# Nanobody substitutions against a Burkholderiales DUF3293 protein

The starting design was a 119-residue nanobody directed at a DUF3293 domain-containing protein from Burkholderiales.

Target sequence: MWLLEEQPSRQRQPSPQPEGFLLPESAISPSLIQAYLAADYRVDAELPFTLKVGVFSEPLAHLLQRHQSDCAAYLTACNPLGRDVGDIENAARQAELSRELKGRSLRFIDGVGLDSQSEETQKWPGEVSFLVLGLSLEASRALGRKHEQNALIWCGKDAVPQLVLLR

Starting nanobody: EVQLVESGGGLVQPGGSLRLSCAASGRTFSLYSFGWFRQAPGQEREFVALIFYSGSLTDYSDSAKGRFTISRDNAKNTVYLQMNSLKPEDTGVYFCAAGRLGSKKWDYWGQGTQVTVSS

The two are predicted to dock like this:
Amino acid sequence: MWLLEEQPSRQRQPSPQPEGFLLPESAISPSLIQAYLAADYRVDAELPFTLKVGVFSEPLAHLLQRHQSDCAAYLTACNPLGRDVGDIENAARQAELSRELKGRSLRFIDGVGLDSQSEETQKWPGEVSFLVLGLSLEASRALGRKHEQNALIWCGKDAVPQLVLLR
Amino acid sequence: EVQLVESGGGLVQPGGSLRLSCAASGRTFSLYSFGWFRQAPGQEREFVALIFYSGSLTDYSDSAKGRFTISRDNAKNTVYLQMNSLKPEDTGVYFCAAGRLGSKKWDYWGQGTQVTVSS
């Protein structure tokens, strides 16, 4: 999953040399992690709802019970490693993810990840995502890494979404 | 490139209704989220309504909730804004905007259509 809030002042360059000049090579930046923690994870269910990291979701709990699922993942194949790859590639990536989920007979619901923008005067369209019921934590990690994502959101039976870092 | 053309604006009395249309051309319509924005003279452009690419998830400003309805017709490549119970405060130029999948900004904008609510 990726929120495009952060334009890295840096790029990731190959590390061709000994130490001393291509630092920092790192996991996900702290500011990007904070953006993921603060984001809105919209779910386009029959009665739409929003997930927040660390906050119990009564609608999600009801959805899990209704479908007899012990867990859920919120993820996307868009914008691998947080890079804006454009709408054509993003559509192809999301279609591939959809096919994989259907091939596993998993139920999933459309969603949109949005930056938290309190006090902003402008709205923006967000990042297409899926809420996938019954996708275990390990299967979620594997799928997120396959699609080159920095992170995903996952919950167990308690319906409290958690941020899962993949790097 | 996507081109957006708004229509349906005009002069209407308070309490009246208008339906704005936004015709989109150039690229696959179903891959975009769409928004309506408005701007009164001397004011900043403000958000009115948003419909996501999926078609059923929408969002509205506080001033639009309960009075305005955004919808889309993928077969006609058109987005609509049904505006009911119009007030003088709704007067302004209304712009349609489109955002690509995965974008955090509105990539394309129309030129706008004037809505005037006046006795």
């Amino acid at each position: 999953m990726w929120l495009l809030e952060e334009q890295p002042s840096r790029q990731r360059q190959p590390s061709p040399q000994p130490e001393g000049f291509l630092l920092p090579e790192s996991a996900i930046s702290p500011s990007l992690i904070q953006a993921y923690l603060a984001a809105d994870y919209r779910v386009d269910a029959e009665l739409p709802f929003t997930l927040k990291v660390g906050v119990f979701s009564e609608p999600l709990a009801h959805l899990l019970q209704r479908h007899q699922s012990d867990c859920a993942a919120y993820l996307t194949a868009c914008n691998p490693l947080g890079r804006d790859v454009g709408d054509i590639e993003n559509a192809a990536r999301q279609a591939e993810l959809s096919r994989e989920l259907k091939g596993r007979s998993l139920r999933f619901i459309d969603g949109v990840g949005l930056d938290s923008q309190s006090e902003e005067t402008q709205k923006w369209p967000g990042e297409v995502s899926f809420l996938v019921l019954g996708l275990s934590l390990e299967a979620s990690r594997a799928l997120g890494r396959k699609h080159e994502q920095n992170a995903l959101i996952w919950c167990g039976k308690d319906a409290v979404p958690q941020l899962v870092l993949l790097r | 490139e996507v081109q957006l053309v708004e229509s349906g604006g005009g002069l209407v009395q308070p309490g009246g209704s208008l339906r704005l249309s936004c015709a989109a051309s150039g690229r696959t319509f179903s891959l975009y989220s769409f928004g309506w924005f408005r701007q009164a003279p001397g004011q900043e452009r403000e958000f009115v309504a948003l419909i996501f690419y999926s078609g059923s998830l929408t969002d509205y400003s506080d001033s639009a909730k309960g009075r305005f309805t955004i919808s889309r017709d993928n077969a006609k490549n058109t987005v609509y804004l049904q505006m009911n119970s119009l007030k003088p405060e709704d007067t302004g130029v209304y712009f349609c905007a489109a955002g690509r999948l995965g974008s955090k900004k509105w990539d394309y904008w129309g030129q706008g259509t004037q809505v005037t609510v006046s006795s």

Numbering runs sequentially along each chain, without an antibody scheme. All structures and changes in binding described here came from computation, not experiment.

The nanobody's CDR2 lay across the target's strands, with F52 against target V112, L114 and P125, and D59 forming salt bridges with target R42 and K123. CDR1 met the target helix carrying D87, I88 and A91. CDR3 reached from that helix to the target's K123–P125 loop, where nanobody W106 rested.

## Round 1: F52→Y

F52→Y, in CDR2, was predicted to strengthen binding. Tyrosine kept the ring's contacts with target V112, L114 and P125 while adding a hydroxyl. Nearby, nanobody Y53 gained contact with target D110 and nanobody S54 with target D44, although nanobody R27 lost its salt bridge to target D87. A closer fit of CDR2 may explain the gain, and Y52 was carried forward.

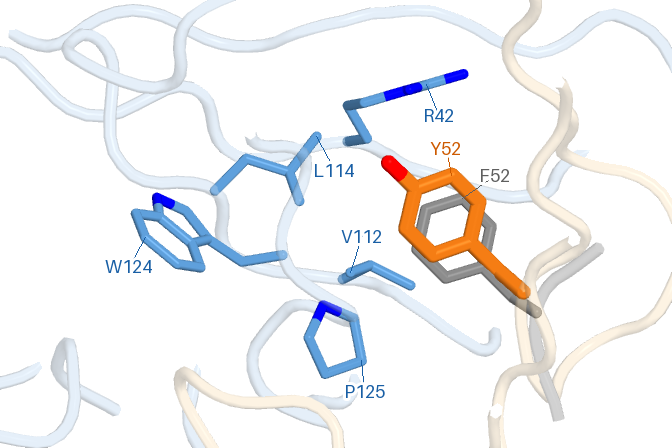
F52→Y with the old side chain in gray, the new one in orange, and target R42, V112, L114, W124 and P125 in blue. Throughout, dashed lines are the polar contacts of just the one model drawn; a bond that most other predictions lack is treated as absent in the text.

## Round 2: K104→F

The CDR3 substitution K104→F underperformed the running best in silico. Lysine had only brushed target L3, L4, E6, W124 and P125. The variant could not be placed reliably, so the contacts did not explain the loss, and K104 stayed.

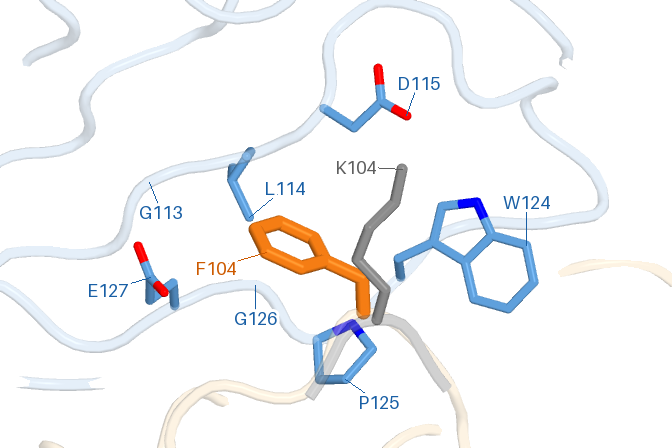
K104→F with target residues including D115, W124 and E127.

## Round 3: S56→G

S56→G in CDR2 was computed to be favorable. Serine had hydrogen-bonded to target D44, and glycine kept a bond to that residue through its backbone, while nanobody F47 lost a contact with target E120. Glycine's flexibility may have let the loop meet the aspartate with less strain. G56 joined the running best.

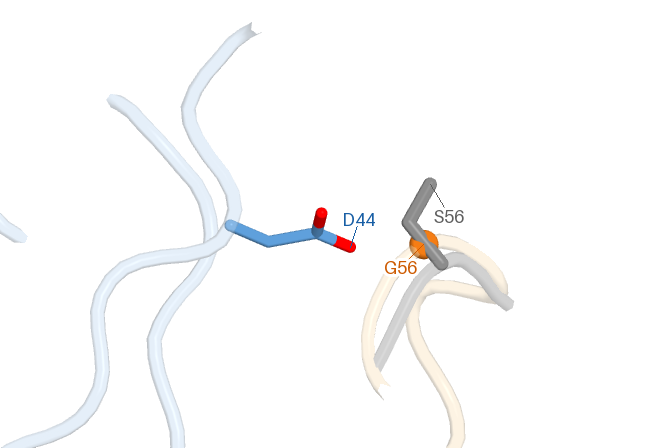
S56→G beside target D44.

## Round 4: G99→Y

Replacing CDR3's G99 with tyrosine was predicted to weaken binding severely. Glycine had made only faint contact with target P125, and the variant gave no trustworthy pose. A large ring probably had no room where there had been no side chain, so G99 was retained.

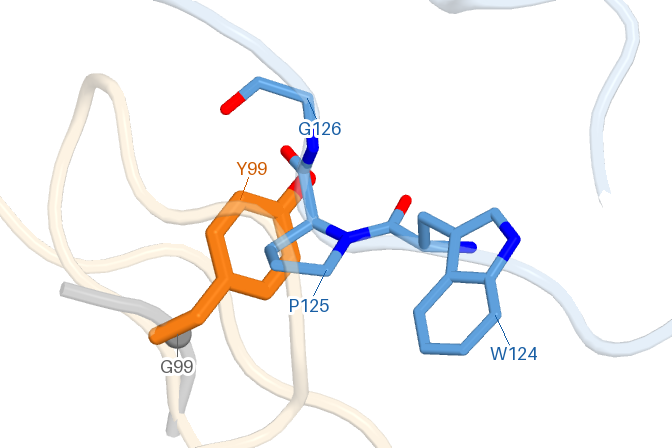
G99→Y, laid onto the earlier design's pose, with target W124, P125 and G126.

## Round 5: K104→L

K104→L was expected to reduce affinity. In the running best, this CDR3 lysine now formed a salt bridge with target D115, whereas leucine merely skimmed target W124 through E127. Nanobody S33 and Y53 also lost hydrogen bonds to the target backbone, and nanobody L57 lost contact with target V43. Removing the charge partner of D115 was a likely cause, and lysine was kept.

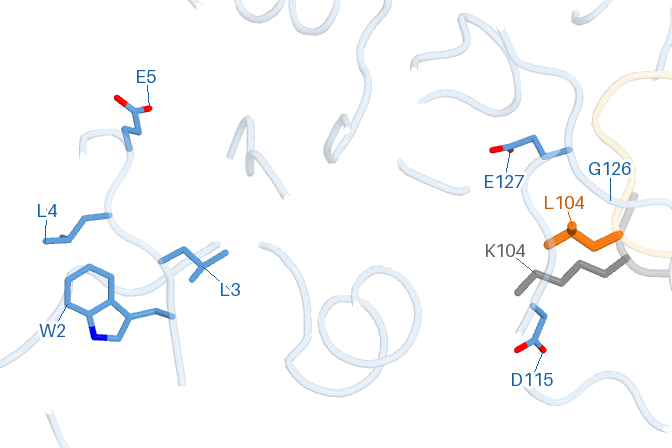
K104→L with target residues including D115, G126 and E127.

## Round 6: Y52→L

Y52→L was computed to be strongly unfavorable. The CDR2 tyrosine had covered target V112, L114 and P125, and with leucine the complex could not be modelled with confidence. Since phenylalanine had also made those contacts, the patch seemed to need a broad, flat ring more than hydrophobicity alone. Y52 remained.

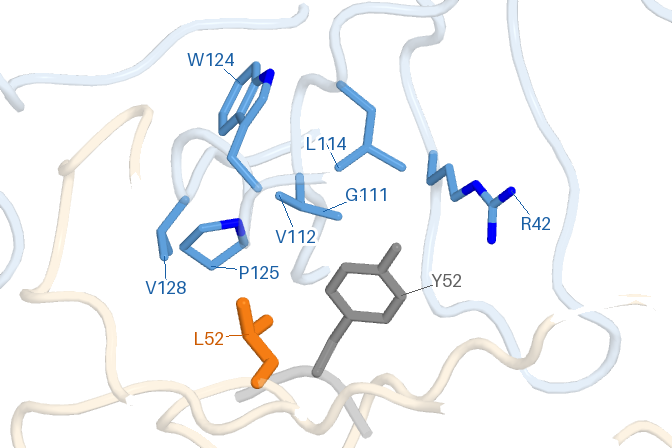
Y52→L with target residues including V112, L114 and P125.

## Round 7: L57→V

In CDR2, L57→V was predicted to be very harmful. Leucine had nestled among target R42, V43, D44, P48 and V112, while the variant had no dependable placement. Valine is shorter and branches closer to the backbone, so it may have been unable to fill that space. The running best kept L57.

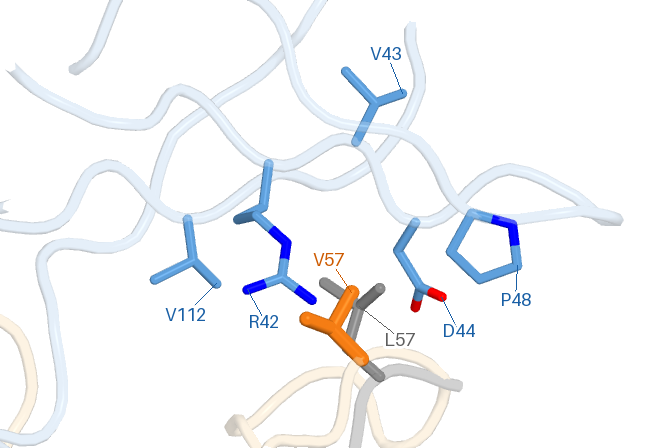
L57→V with target R42, V43, D44, P48 and V112.

## Round 8: L101→G

L101→G in CDR3 outperformed the running best in silico. Leucine had touched target N90, A91 and V128, with a backbone hydrogen bond to N90, whereas glycine only grazed target P125 and G126. Nanobody R100 gained contact with target A91 but lost its salt bridge to target D84, and nanobody S33 lost its bond to the backbone of target P125.

These mostly lost contacts did not account for the improvement, though a smaller residue may have let CDR3 settle more easily. G101 was carried forward.

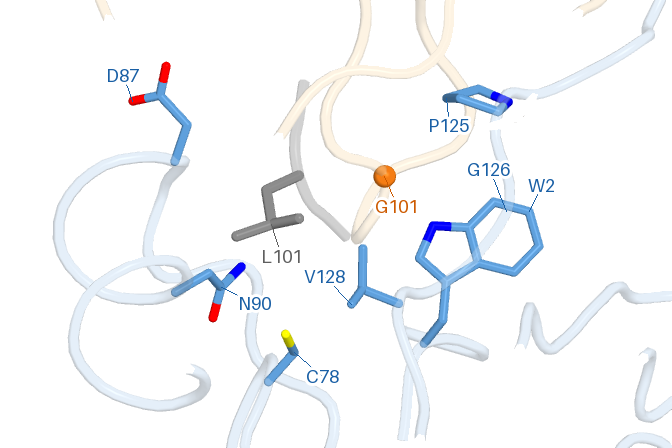
L101→G with target residues including N90, P125, G126 and V128.

## Round 9: L50→W

L50→W, also far from conservative in size, was expected to reduce affinity sharply. This CDR2 leucine had sat just within reach of target K123, W124 and P125. No reliable pose emerged with tryptophan, whose bulk plausibly crowded that loop. Light contact evidently need not mean spare room, and L50 stayed.

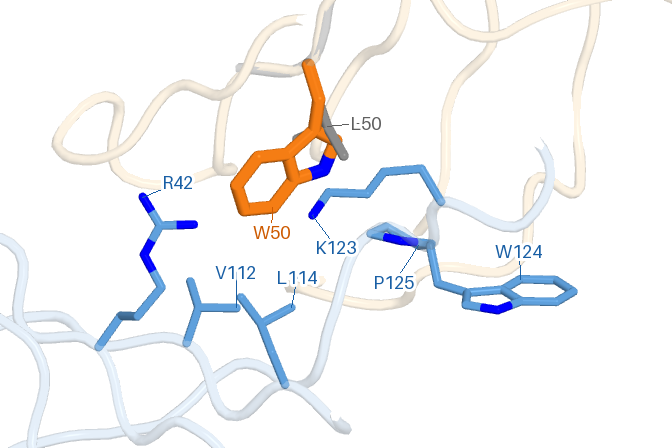
L50→W, laid onto the earlier design's pose, with target residues including K123, W124 and P125.

## Round 10: K104→F

Made on the updated running best, K104→F was predicted to weaken binding greatly. Lysine here paired with target D115 and lay against target W124, while the variant's position remained uncertain. Phenylalanine, like leucine, cannot form a salt bridge, suggesting that the positive charge mattered. K104 was retained.

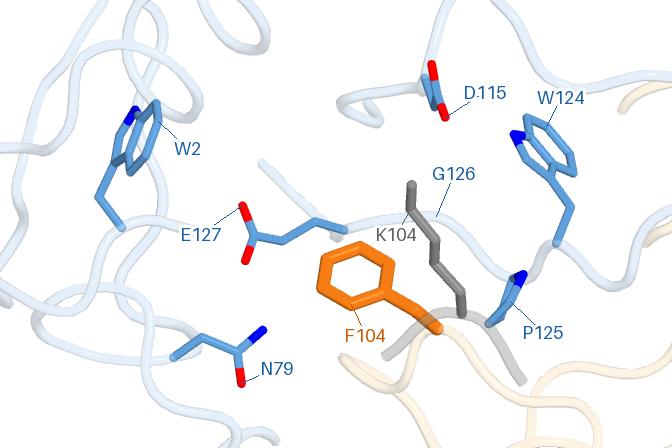
K104→F with target residues including D115, W124 and P125.

## Round 11: R100→S

The CDR3 substitution R100→S was predicted to be helpful. Arginine, no longer paired with target D84, had leaned on target D87 and A91, and serine kept only the D87 contact. Elsewhere, nanobody Y52 gained a hydrogen bond to target R42 and nanobody Y108 came against target D87. Trimming a long, unpaired side chain may have allowed closer seating. S100 entered the running best.

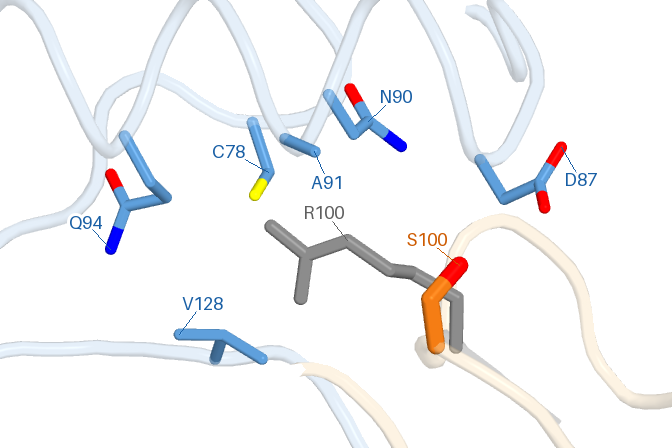
R100→S with target residues including D87, N90 and A91.

## Round 12: S33→T

S33→T in CDR1 was computed to be unfavorable. Both residues contacted target P125, but with threonine, nanobody Y52 lost its hydrogen bond to target R42 and nanobody S103 lost contact with target D84. The extra methyl group may have nudged a close-fitting interface out of alignment, and serine stayed.

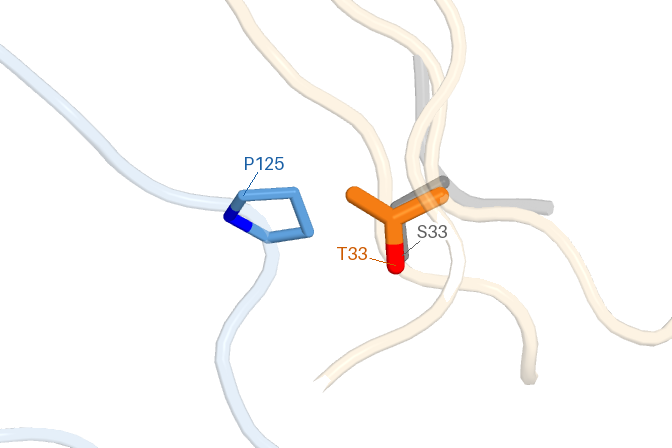
S33→T beside target P125.

## Round 13: Y53→K

Y53→K underperformed in silico. The CDR2 tyrosine had rested on target D110, V112 and V128 and hydrogen-bonded to the backbone of target G111 and S129, whereas lysine made only marginal contact with V128. Nanobody G102 gained a backbone bond with target G126, but nanobody Y52 lost its bond to target R42 and nanobody L57 left target V112.

Despite the acidic target D110 nearby, a positive charge apparently could not replace the ring and hydroxyl. Y53 was kept.

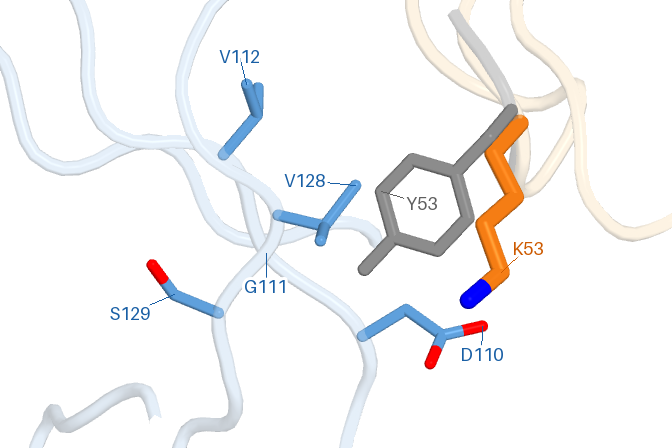
Y53→K with target D110, G111, V112, V128 and S129.

## Round 14: L57→V

On the current running best, L57→V was expected to reduce affinity substantially. Valine kept leucine's contacts with target D44 and P48 but lost those with target R42 and V112, supporting the idea that this position needed leucine's reach.

CDR3 changed too: nanobody G101 gained a backbone bond with target V128, while nanobody S103 and Y108 lost contact with target D84 and D87, respectively. A like-charge approach between nanobody D107 and target D87 also disappeared, but that relief did not appear to compensate. L57 remained.

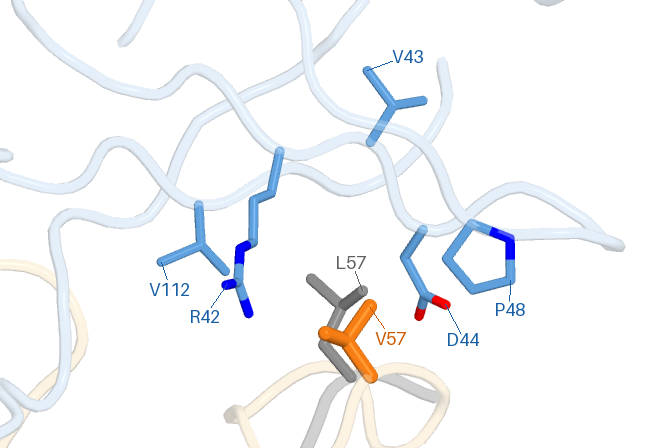
L57→V among target R42, V43, D44, P48 and V112.

## Round 15: Y108→F

Y108→F in CDR3 was predicted to leave binding about the same. Tyrosine had touched and hydrogen-bonded to target D87, while phenylalanine, lacking the hydroxyl, scarcely reached it. Nanobody Y32 also lost its packing against that aspartate. These contacts seemed to contribute little, perhaps because water competes for such bonds, and the running best kept Y108.

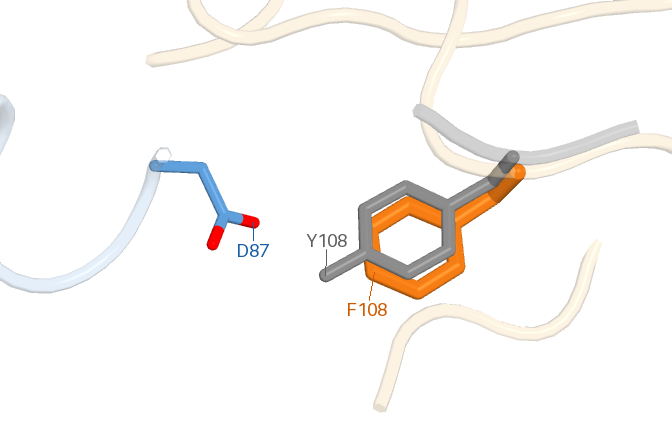
Y108→F beside target D87.

## Round 16: G101→S

G101→S was predicted to be harmless, with no clear benefit. Glycine had lightly touched target N79 and W124 through E127, whereas serine settled against target C78 and N90. Nanobody G102 gained a backbone bond with target G126, and nanobody S103 lost contact with target D84. The position seemed to accept either small residue, and G101 stayed.

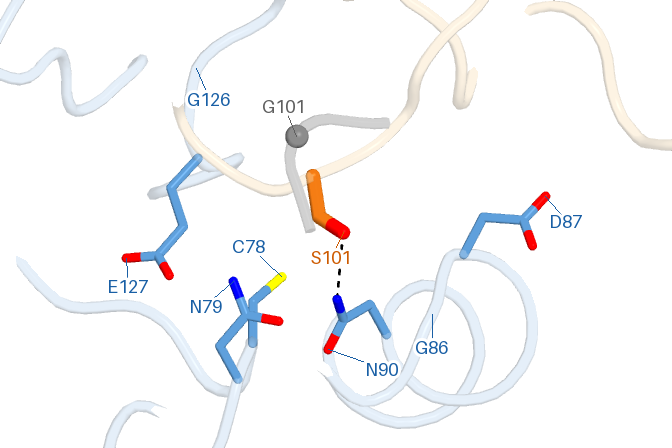
G101→S with target residues including C78, N79 and N90.

## The final design

The best design overall carried F52→Y + S56→G + R100→S + L101→G. It far outperformed the starting nanobody in silico, and its interface was modelled with confidence.

Final nanobody: EVQLVESGGGLVQPGGSLRLSCAASGRTFSLYSFGWFRQAPGQEREFVALIYYSGGLTDYSDSAKGRFTISRDNAKNTVYLQMNSLKPEDTGVYFCAAGSGGSKKWDYWGQGTQVTVSS

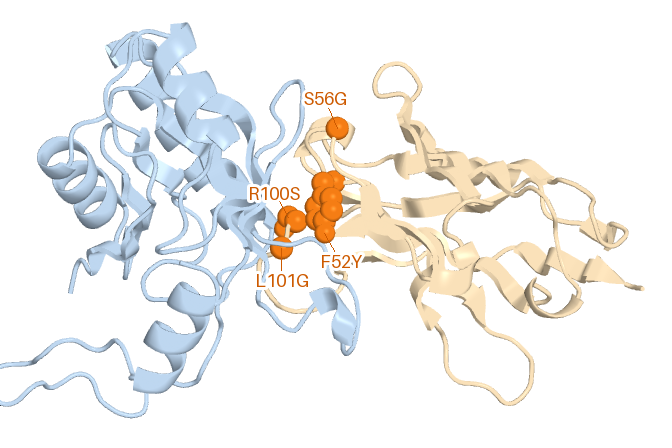
The final complex, with the target in pale blue, the nanobody in pale orange, and side chains that differ from the start as orange spheres.

## What the predictions favored for this target

CDR2 appeared to carry much of the interface. The predictions favored an aromatic ring at nanobody position 52 over target V112, L114 and P125, preferably tyrosine, which could also bond to target R42. They favored tyrosine at 53 along the target's strands, glycine at 56 beside target D44, and leucine at 57 to reach target R42 and V112.

In CDR3, lysine was preferred at 104, opposite target D115, and small residues did best at 99, 100 and 101. The hydroxyl at 108 seemed dispensable. Nanobody D59 and W106 held the target's R42 and K123–P125 region in the final model, but neither was varied, so their importance was untested.

The predictions argued against added bulk near target P125, whether a large ring at nanobody position 50 or 99 or just a methyl at 33. They also disfavored losing the rings at 52 and 53, shortening L57, and replacing K104 with a hydrophobic residue. Overall, they favored a full CDR2 contact surface paired with a slim central CDR3 that kept its lysine.